The target is an isochorismatase-like domain-containing protein from Alteromonadaceae.

Target sequence: MLTQSDTALIVIDIQGKLARLMDNSDSMISATAILTKAMQTLGIPVLFVEQLPDKLGSTVDELKPLIPAGDAFAKATFSALKTESIEQQLAAINRQQWLVCGIEAHICVYQTVMDLLASGKEVHLVTDGIASRDPLNKQLAISKMHAAGAQLTGVEMAIFELLERADTQAFKAILPLIK

Starting nanobody, numbered sequentially along the chain: QVQLVESGGGLVQAGDSLRLSCAASGRNIVLVIMAWFRQAPGKEREFVAAILWNVDTTYYADSVRGRFTISKDNAKNTVNLRMNSLKSEDTAIYYCAATLGGIIEKISSEEIYNYWGQGTQVTVSS

Predicted starting complex, target first:
Amino acid sequence: MLTQSDTALIVIDIQGKLARLMDNSDSMISATAILTKAMQTLGIPVLFVEQLPDKLGSTVDELKPLIPAGDAFAKATFSALKTESIEQQLAAINRQQWLVCGIEAHICVYQTVMDLLASGKEVHLVTDGIASRDPLNKQLAISKMHAAGAQLTGVEMAIFELLERADTQAFKAILPLIK
Amino acid sequence: QVQLVESGGGLVQAGDSLRLSCAASGRNIVLVIMAWFRQAPGKEREFVAAILWNVDTTYYADSVRGRFTISKDNAKNTVNLRMNSLKSEDTAIYYCAATLGGIIEKISSEEIYNYWGQGTQVTVSS
């Protein structure tokens, strides 16, 4: 089960016009925003990455204010772990349980998840926080990542797992985000 | 690696105000929680205040609530502690602390903070 002390979130490539082309784009972006706000309220680290932002644009406006330290980490690799600056950030965070949101489920998400699993991380795919342009590719990617050992979750499921109790200040702070 | 450098300490009179700053530096850093601790002569280090970097949530020790204000400046990558109505009991070395990942229920406990500054002296004369 996810623990607040060992969980981190990575948000992959939710950028510009590409993000708007995803199947259920508005729902996926809203879900990712809710999860990010909840993680930050719990003091859980959130890492944003961007594919070639000079070409594809920056993270969408709904999420941009949530990016720690102002800017996301840029990459040209499909797997985020193949970019040295991003790999160094994961090592500095030094957590074993990774929630994953982003696009596209069958490209950068898929390759990043496979590398996280190969490095020994416990991966939780946030199924309402990932997307592809074609929902068939999302379905295919989830099946392959699950068979490789990734666990499936959703925004609300992950938040309640991390909260554990309904009688805390953290629960009161987060409840309005998910109602 | 994160480096923390405190500034703004000094000698003041009781009732005065003082502003401490803590600059965080390091390549590819993602700060989650920053805090101030203090250690008076002959006493154990104690929690003063903390801020969640990416939200505006703040926490204070009871002894300073209403007098001290913690704030952040994202542009300068700094955390500030504005100390009003200073008392002789506030005399201490003030330490900045940070973590790249935290546990909110333990925010006042030293053990969640991985990075510490060298401290800045605050002396409040009567």

All structures and outcomes here come from computer prediction, and none is measured.

Problem: In the binder's CDR1, Asn28 rests against target Phe73 and makes a backbone hydrogen bond to target Gln89, while Ile29 grazes target Ala69 and Gln89. Is N28Q/I29V a good idea or a bad idea for binding?

Solution: Neither, really. Predicted binding holds steady, and the starting design remains the incumbent. Gln28 keeps both contacts and Val29 stays peripheral, so these conservative substitutions seem to alter little.

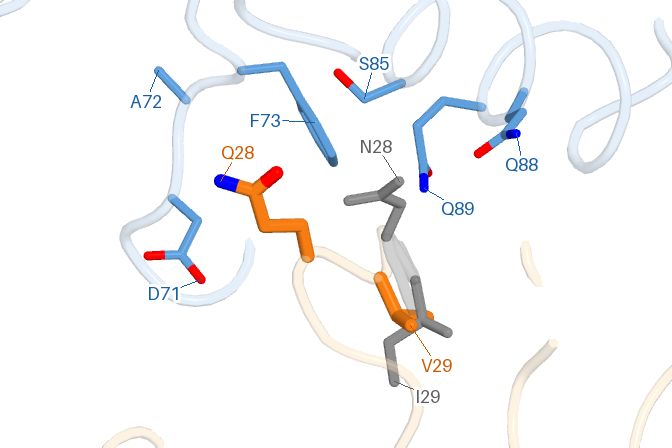
N28Q/I29V near target Phe73 and Gln89, with old side chains gray, new ones orange and target residues blue. Each close-up shows one of several predicted models, with close polar atoms joined by dashes; only those that persist from model to model count as bonds in the text.

Problem: N28R puts a long, positive side chain in place of that same asparagine, beside target Phe73 and Gln89. Is this a gain, a loss or neutral?

Solution: A predicted gain, and the mutant becomes the incumbent. Arg28 only brushes those two target residues in this model, so its contacts do not explain the improvement.

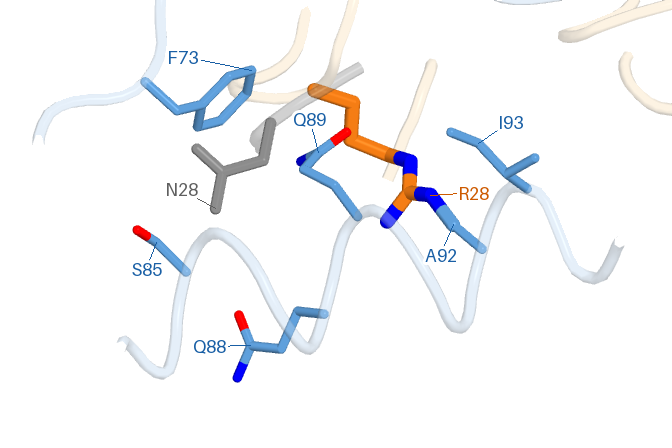
N28R with target Phe73, Gln89 and Ala92.

Problem: Binder Val30 lies against target Pro68. How would V30I change engagement with the target?

Solution: Predicted engagement is about the same, and the incumbent stays. The larger Ile30 reaches target Phe73 as well as Pro68, without a clear benefit.

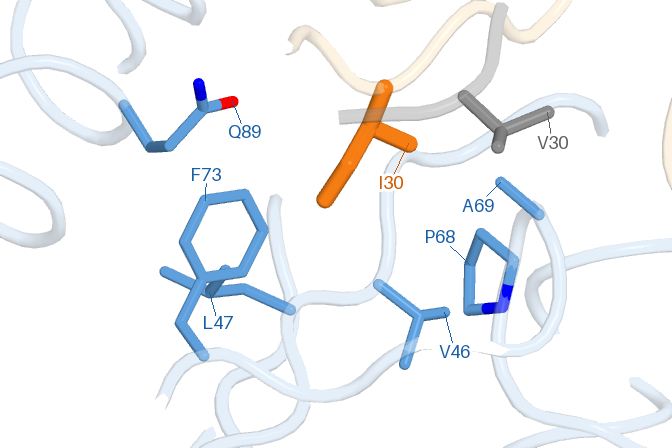
V30I with target Leu47, Pro68 and Phe73.

Problem: Binder Val30 touches target Pro68, and Asn54 in CDR2 touches target Gln40 and Pro68. Binder Asp56 and Ser108 have no lasting contact. Is V30I/N54Q/D56G/S108G a good idea or a bad one?

Solution: A good idea: predicted affinity rises, and all four substitutions are carried forward. Ile30 again adds target Phe73, while Gln54 stays against target Gln40 and hydrogen-bonds to the backbone of target Pro65. Glutamine's longer reach may help, but its share cannot be separated from the rest.

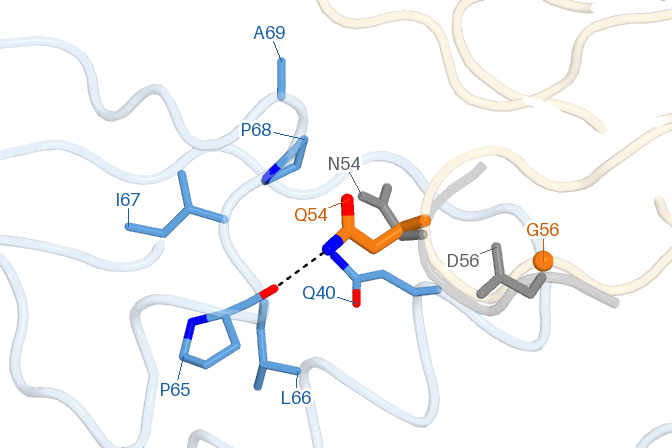
N54Q and D56G with target Gln40, Pro65 and Pro68.

Problem: Binder Ile30 contacts target Pro68 and Phe73. In CDR3, Leu100 meets target Ala92, Ile104 meets target Leu42, and Gly101 skims target Gly43, Pro45 and Arg95. Would you label I30T/L100N/G101A/I104V a gain, a loss or neutral?

Solution: A predicted loss, so it is set aside. Thr30 loses target Phe73. Asn100, Gly102 and Val104 gain hydrogen bonds to target Ala92, Arg95 and Leu42 respectively, and Ala101 and Ile103 settle against target Arg95 and Gln4. These additions may fail to repay the nonpolar packing lost at positions 30 and 100.

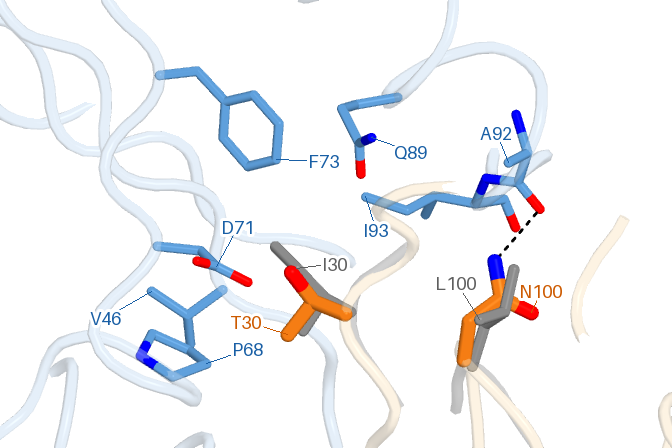
I30T and L100N with target Pro68, Phe73 and Ala92.

Problem: Binder Gly102 shares a backbone-to-backbone hydrogen bond with target Gly43. Ile103 and Ile104 lean on target Ser5 and Leu42, and Glu105 grazes target Gln4. How would G102N/I103L/I104N/E105G change engagement?

Solution: It greatly weakens predicted engagement and is discarded. The model finds no reliable placement for the binder, so new contacts cannot be read. Losing glycine's flexibility and the nonpolar side chain at 104 are both plausible causes.

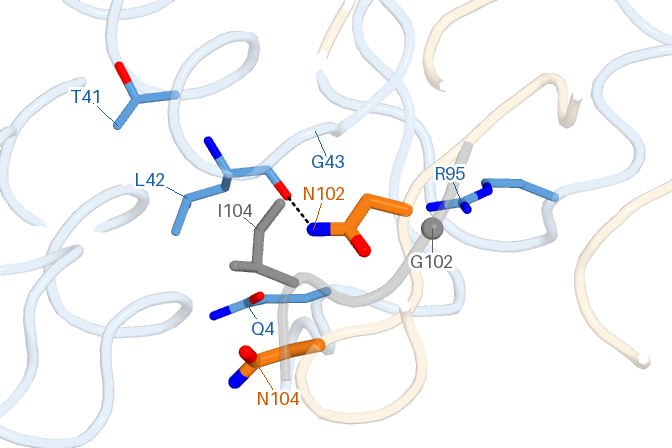
G102N and I104N with target Leu42, Gly43 and Arg95.

Problem: G102E/I104R puts charges where the binder's glycine bonds to target Gly43 and its isoleucine covers target Leu42. Good idea or bad idea?

Solution: Bad idea; predicted binding drops sharply, and the incumbent stays. No dependable complex emerges. Charged groups are costly to bury against a backbone or a leucine, which may be the trouble, though the two effects are not separated.

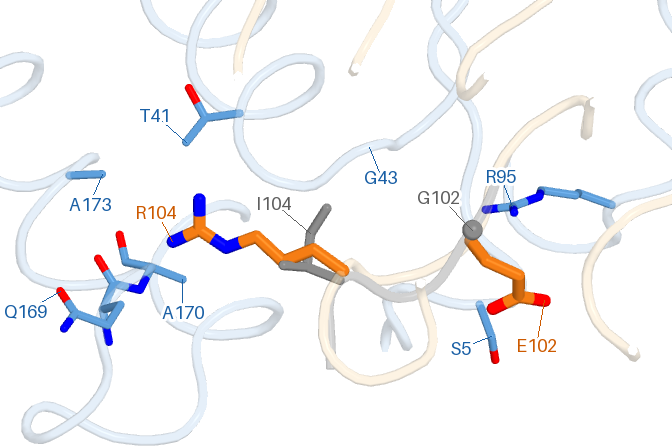
G102E/I104R with target Thr41, Gly43 and Arg95.

Problem: In the present incumbent, Arg28 forms a salt bridge with target Asp71, bonds to the backbone of target Ala72 and lies against target Phe73. Ile103 touches target Ser5. Is R28Y/I103P a gain, a loss or neutral?

Solution: A predicted loss, and neither substitution is kept. Tyr28 shifts to target Ser85, with a backbone hydrogen bond to target Gln89, while Pro103 retains target Ser5. Giving up arginine's interactions is a likely cost, although proline may also strain CDR3.

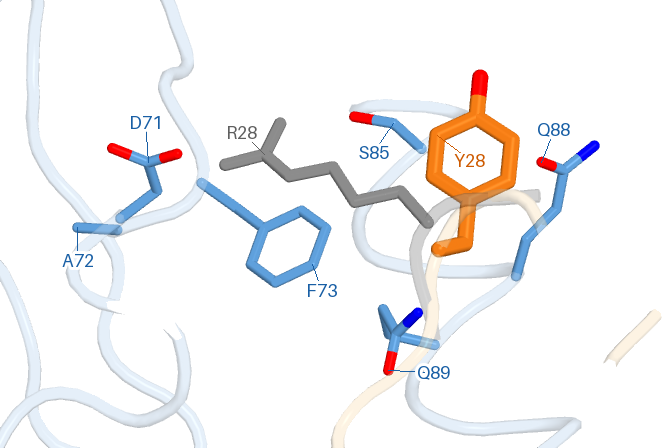
R28Y with target Asp71, Phe73, Ser85 and Gln89.

Problem: Binder Ile29 skims target Gln89 and Ala92, Ile30 meets target Pro68 and Phe73, Gln54 engages target Gln40 and Pro65, and Ile103 touches target Ser5. How would I29Y/I30F/Q54Y/I103Y change engagement?

Solution: Predicted engagement is far weaker, and the incumbent stands. The binder cannot be placed with confidence, perhaps because four new aromatic rings are too bulky for this surface.

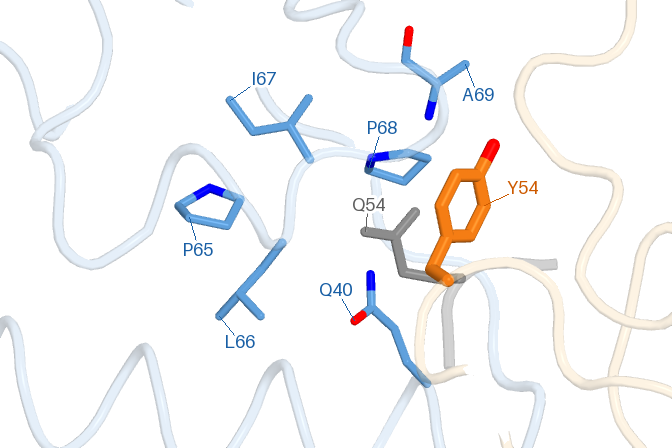
Q54Y with target Gln40, Pro65 and Pro68.

Problem: Neither Leu31 in the binder's CDR1 nor Trp53 in its CDR2 touches the target consistently. Is L31I/W53L a good idea or a bad one?

Solution: A very good idea: predicted affinity rises greatly, and this mutant becomes the incumbent. Ile31 and Leu53 make no lasting contact either, but the binder's framework Lys76 now rests on target Ala69 and forms a salt bridge with target Asp71. The substitutions may act indirectly, by changing how the loops sit, and neither can be credited alone.

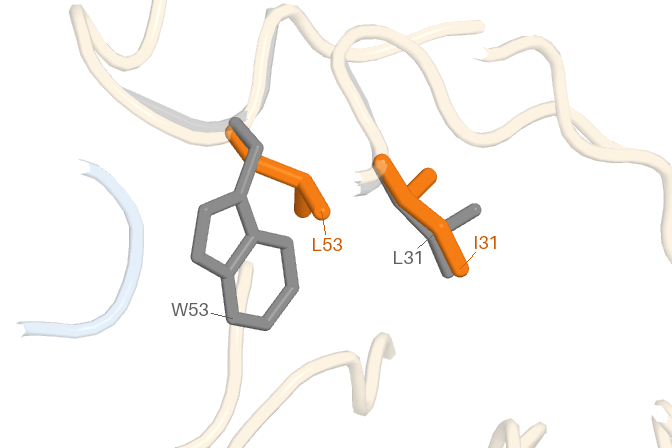
L31I/W53L, with no target residue near enough to draw.

Problem: Binder Ile29 grazes target Gln89 and Leu100 meets target Ala92, while the backbones of Gly101 and Gly102 bond to target Arg95 and Gly43. Is I29M/L100E/G101P/G102L a gain, a loss or neutral?

Solution: A large predicted loss, so it is dropped. There is no trustworthy pose to inspect. Proline and leucine allow fewer backbone shapes than glycine, and may deny the loop the one its hydrogen bonds need.

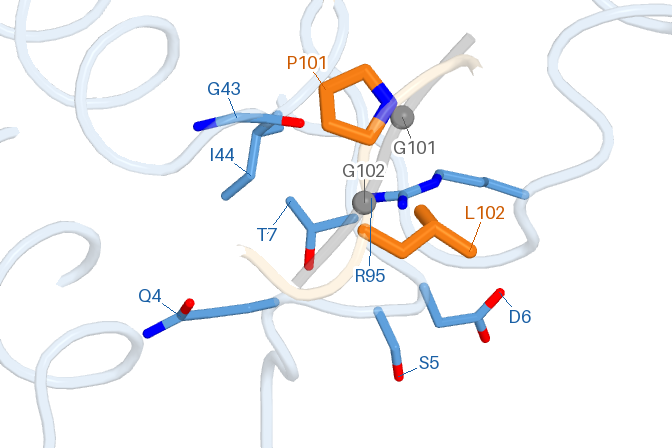
G101P and G102L laid onto the incumbent's pose, with target Ser5, Gly43 and Arg95.

Problem: Binder Gly102 holds target Gly43 through backbone atoms alone. How would G102W by itself change engagement?

Solution: It weakens predicted engagement severely and is rejected. Yet Trp102 keeps the hydrogen bond and adds target Ser5, and Leu100 gains target Ile93. The contacts do not explain the loss; the loop may need glycine's small size or flexibility. Replacing this glycine could also account for the earlier mutants that lack it.

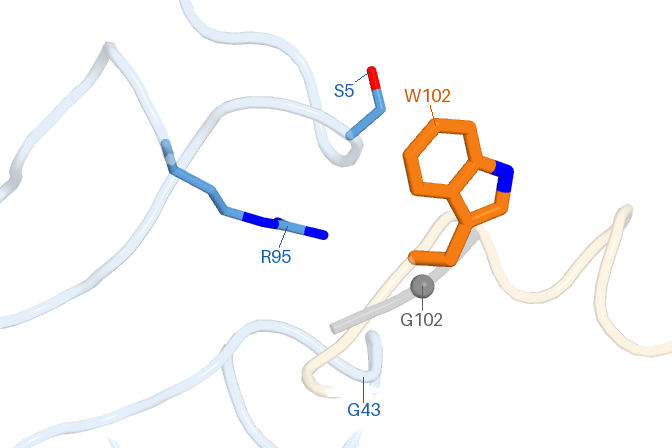
G102W with target Ser5, Gly43 and Arg95.

Problem: Binder Arg28 engages target Asp71, Ala72, Phe73 and Gln89. Gln54 touches target Gln40 and bonds to the backbones of target Pro65 and Leu66, while binder Lys106 and Gly108 have no steady partner. Is R28K/Q54S/K106E/G108S a good idea or a bad one?

Solution: Neither. Predicted binding holds steady, and the incumbent stays. Lys28 loses the salt bridge but keeps the other contacts. Ser54 trades the bonds to the target backbone for one to Gln40, and the bond to target Arg95 passes from binder Gly101 to Gly102. A retained positive charge and rearranged hydrogen bonds may be enough to compensate.

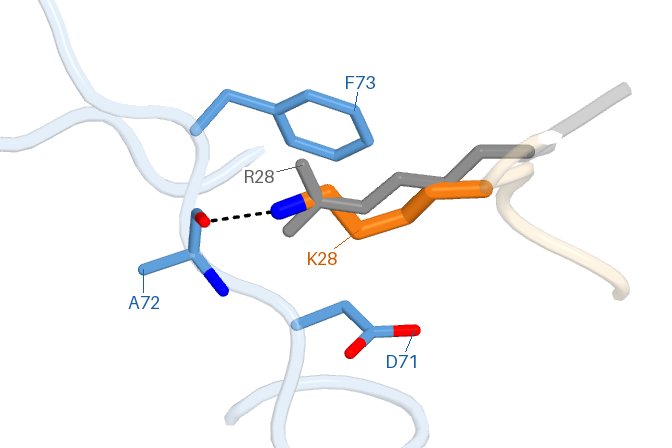
R28K with target Asp71, Ala72 and Phe73.

Problem: Binder Leu100 sits against target Ala92. Would you label L100E a gain, a loss or neutral?

Solution: Neutral in the prediction, so leucine stays. Glu100 still touches target Ala92, possibly through the nonpolar stem of its side chain. This suggests that L100E is not the main cause of the loss in I29M/L100E/G101P/G102L.

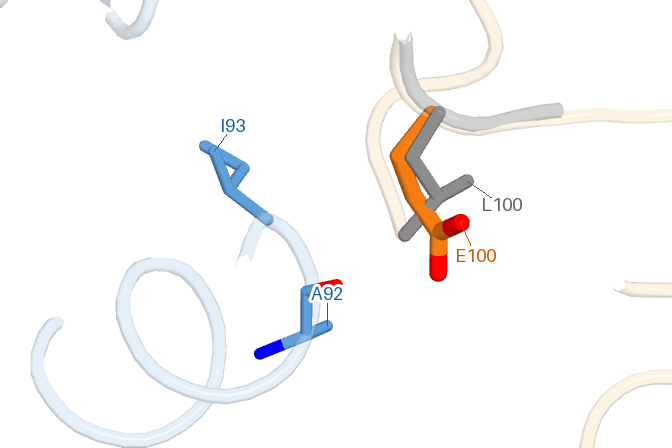
L100E with target Ala92 and Ile93.

Problem: Binder Leu52 lightly touches target Gln40, Thr41 and Gly43, and the Gly101 backbone bonds to target Arg95. How would L52F/G101I change engagement?

Solution: Predicted engagement falls steeply, and the incumbent remains. The model settles on no convincing arrangement. Both substitutions add bulk close to the target, so crowding at either position is possible.

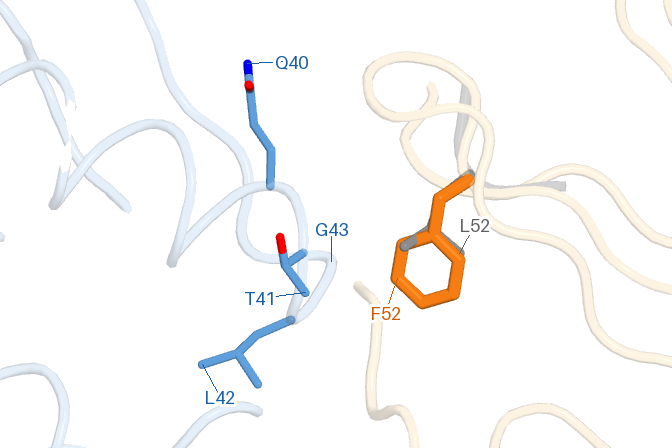
L52F with target Gln40, Thr41 and Gly43.

Problem: Binder Arg28 pairs with target Asp71, Gln54 engages target Gln40, Pro65 and Leu66, Ile104 covers target Leu42, and Lys106 has no regular contact. Is R28K/Q54S/I104V/K106E a good idea or a bad one?

Solution: Neither; predicted binding is about level, and nothing is carried forward. Lys28 again keeps all but the salt bridge, and Ser54 bonds to target Gln40. Val104 still covers target Leu42, suggesting that a smaller nonpolar side chain can serve.

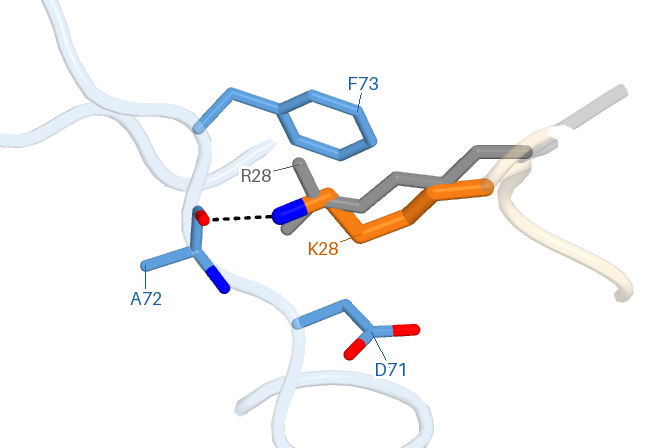
R28K beside target Asp71, Ala72 and Phe73.

Problem: Binder Arg28 pairs with target Asp71, Ile29 grazes target Gln89, Ile30 nestles among target Leu47, Pro68 and Phe73, and Val55 touches target Gln40. Is R28W/I29Y/I30V/V55Y a gain, a loss or neutral?

Solution: A large predicted loss, and the incumbent stays. No reliable pose is found. Valine at 30 is tolerated in earlier designs, so the added rings or the missing positive charge are likelier causes.

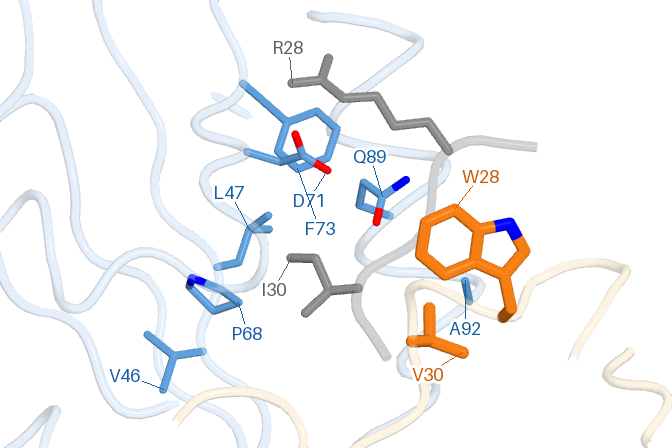
R28W and I30V with target Leu47, Pro68, Asp71 and Phe73.

The best design overall carries N28R/V30I/L31I/W53L/N54Q/D56G/S108G and is predicted to bind far better than the start, with a confidently modelled interface.

Final sequence: QVQLVESGGGLVQAGDSLRLSCAASGRRIIIVIMAWFRQAPGKEREFVAAILLQVGTTYYADSVRGRFTISKDNAKNTVNLRMNSLKSEDTAIYYCAATLGGIIEKIGSEEIYNYWGQGTQVTVSS

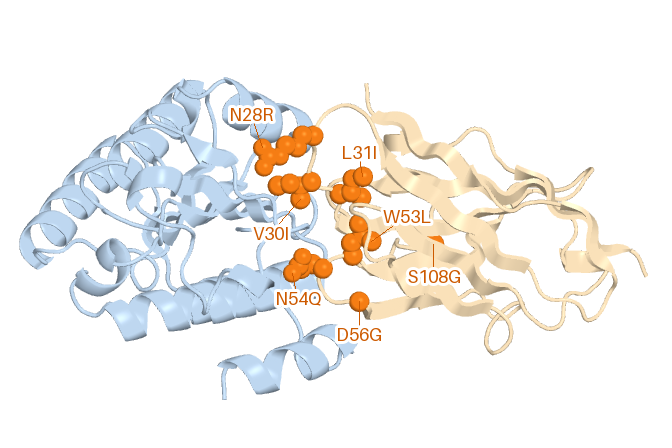
The whole final complex, with the target pale blue, the binder pale orange and side chains that differ from the start as orange spheres.

Against this target, the predictions favor a positive side chain at binder position 28, near target Asp71: arginine, with lysine tolerated in the combinations tried. Framework Lys76 pairs with the same aspartate. Position 30 suits isoleucine or valine against the nonpolar patch around target Pro68 and Phe73. In CDR2, a hydrogen-bonding glutamine or serine at 54 joins Val55 against target Gln40. Ile31 and Leu53 are strongly favored as a pair, despite lacking steady contact themselves.

In CDR3, the predictions favor glycine at 102, and less certainly at 101, where the binder's backbone bonds to target Gly43 and Arg95. Ile103 rests on target Ser5, isoleucine or valine at 104 covers target Leu42, and position 100 accepts leucine or glutamate. They disfavor replacing those glycines, and combinations that add several aromatic rings or put polar side chains at 30 or 104.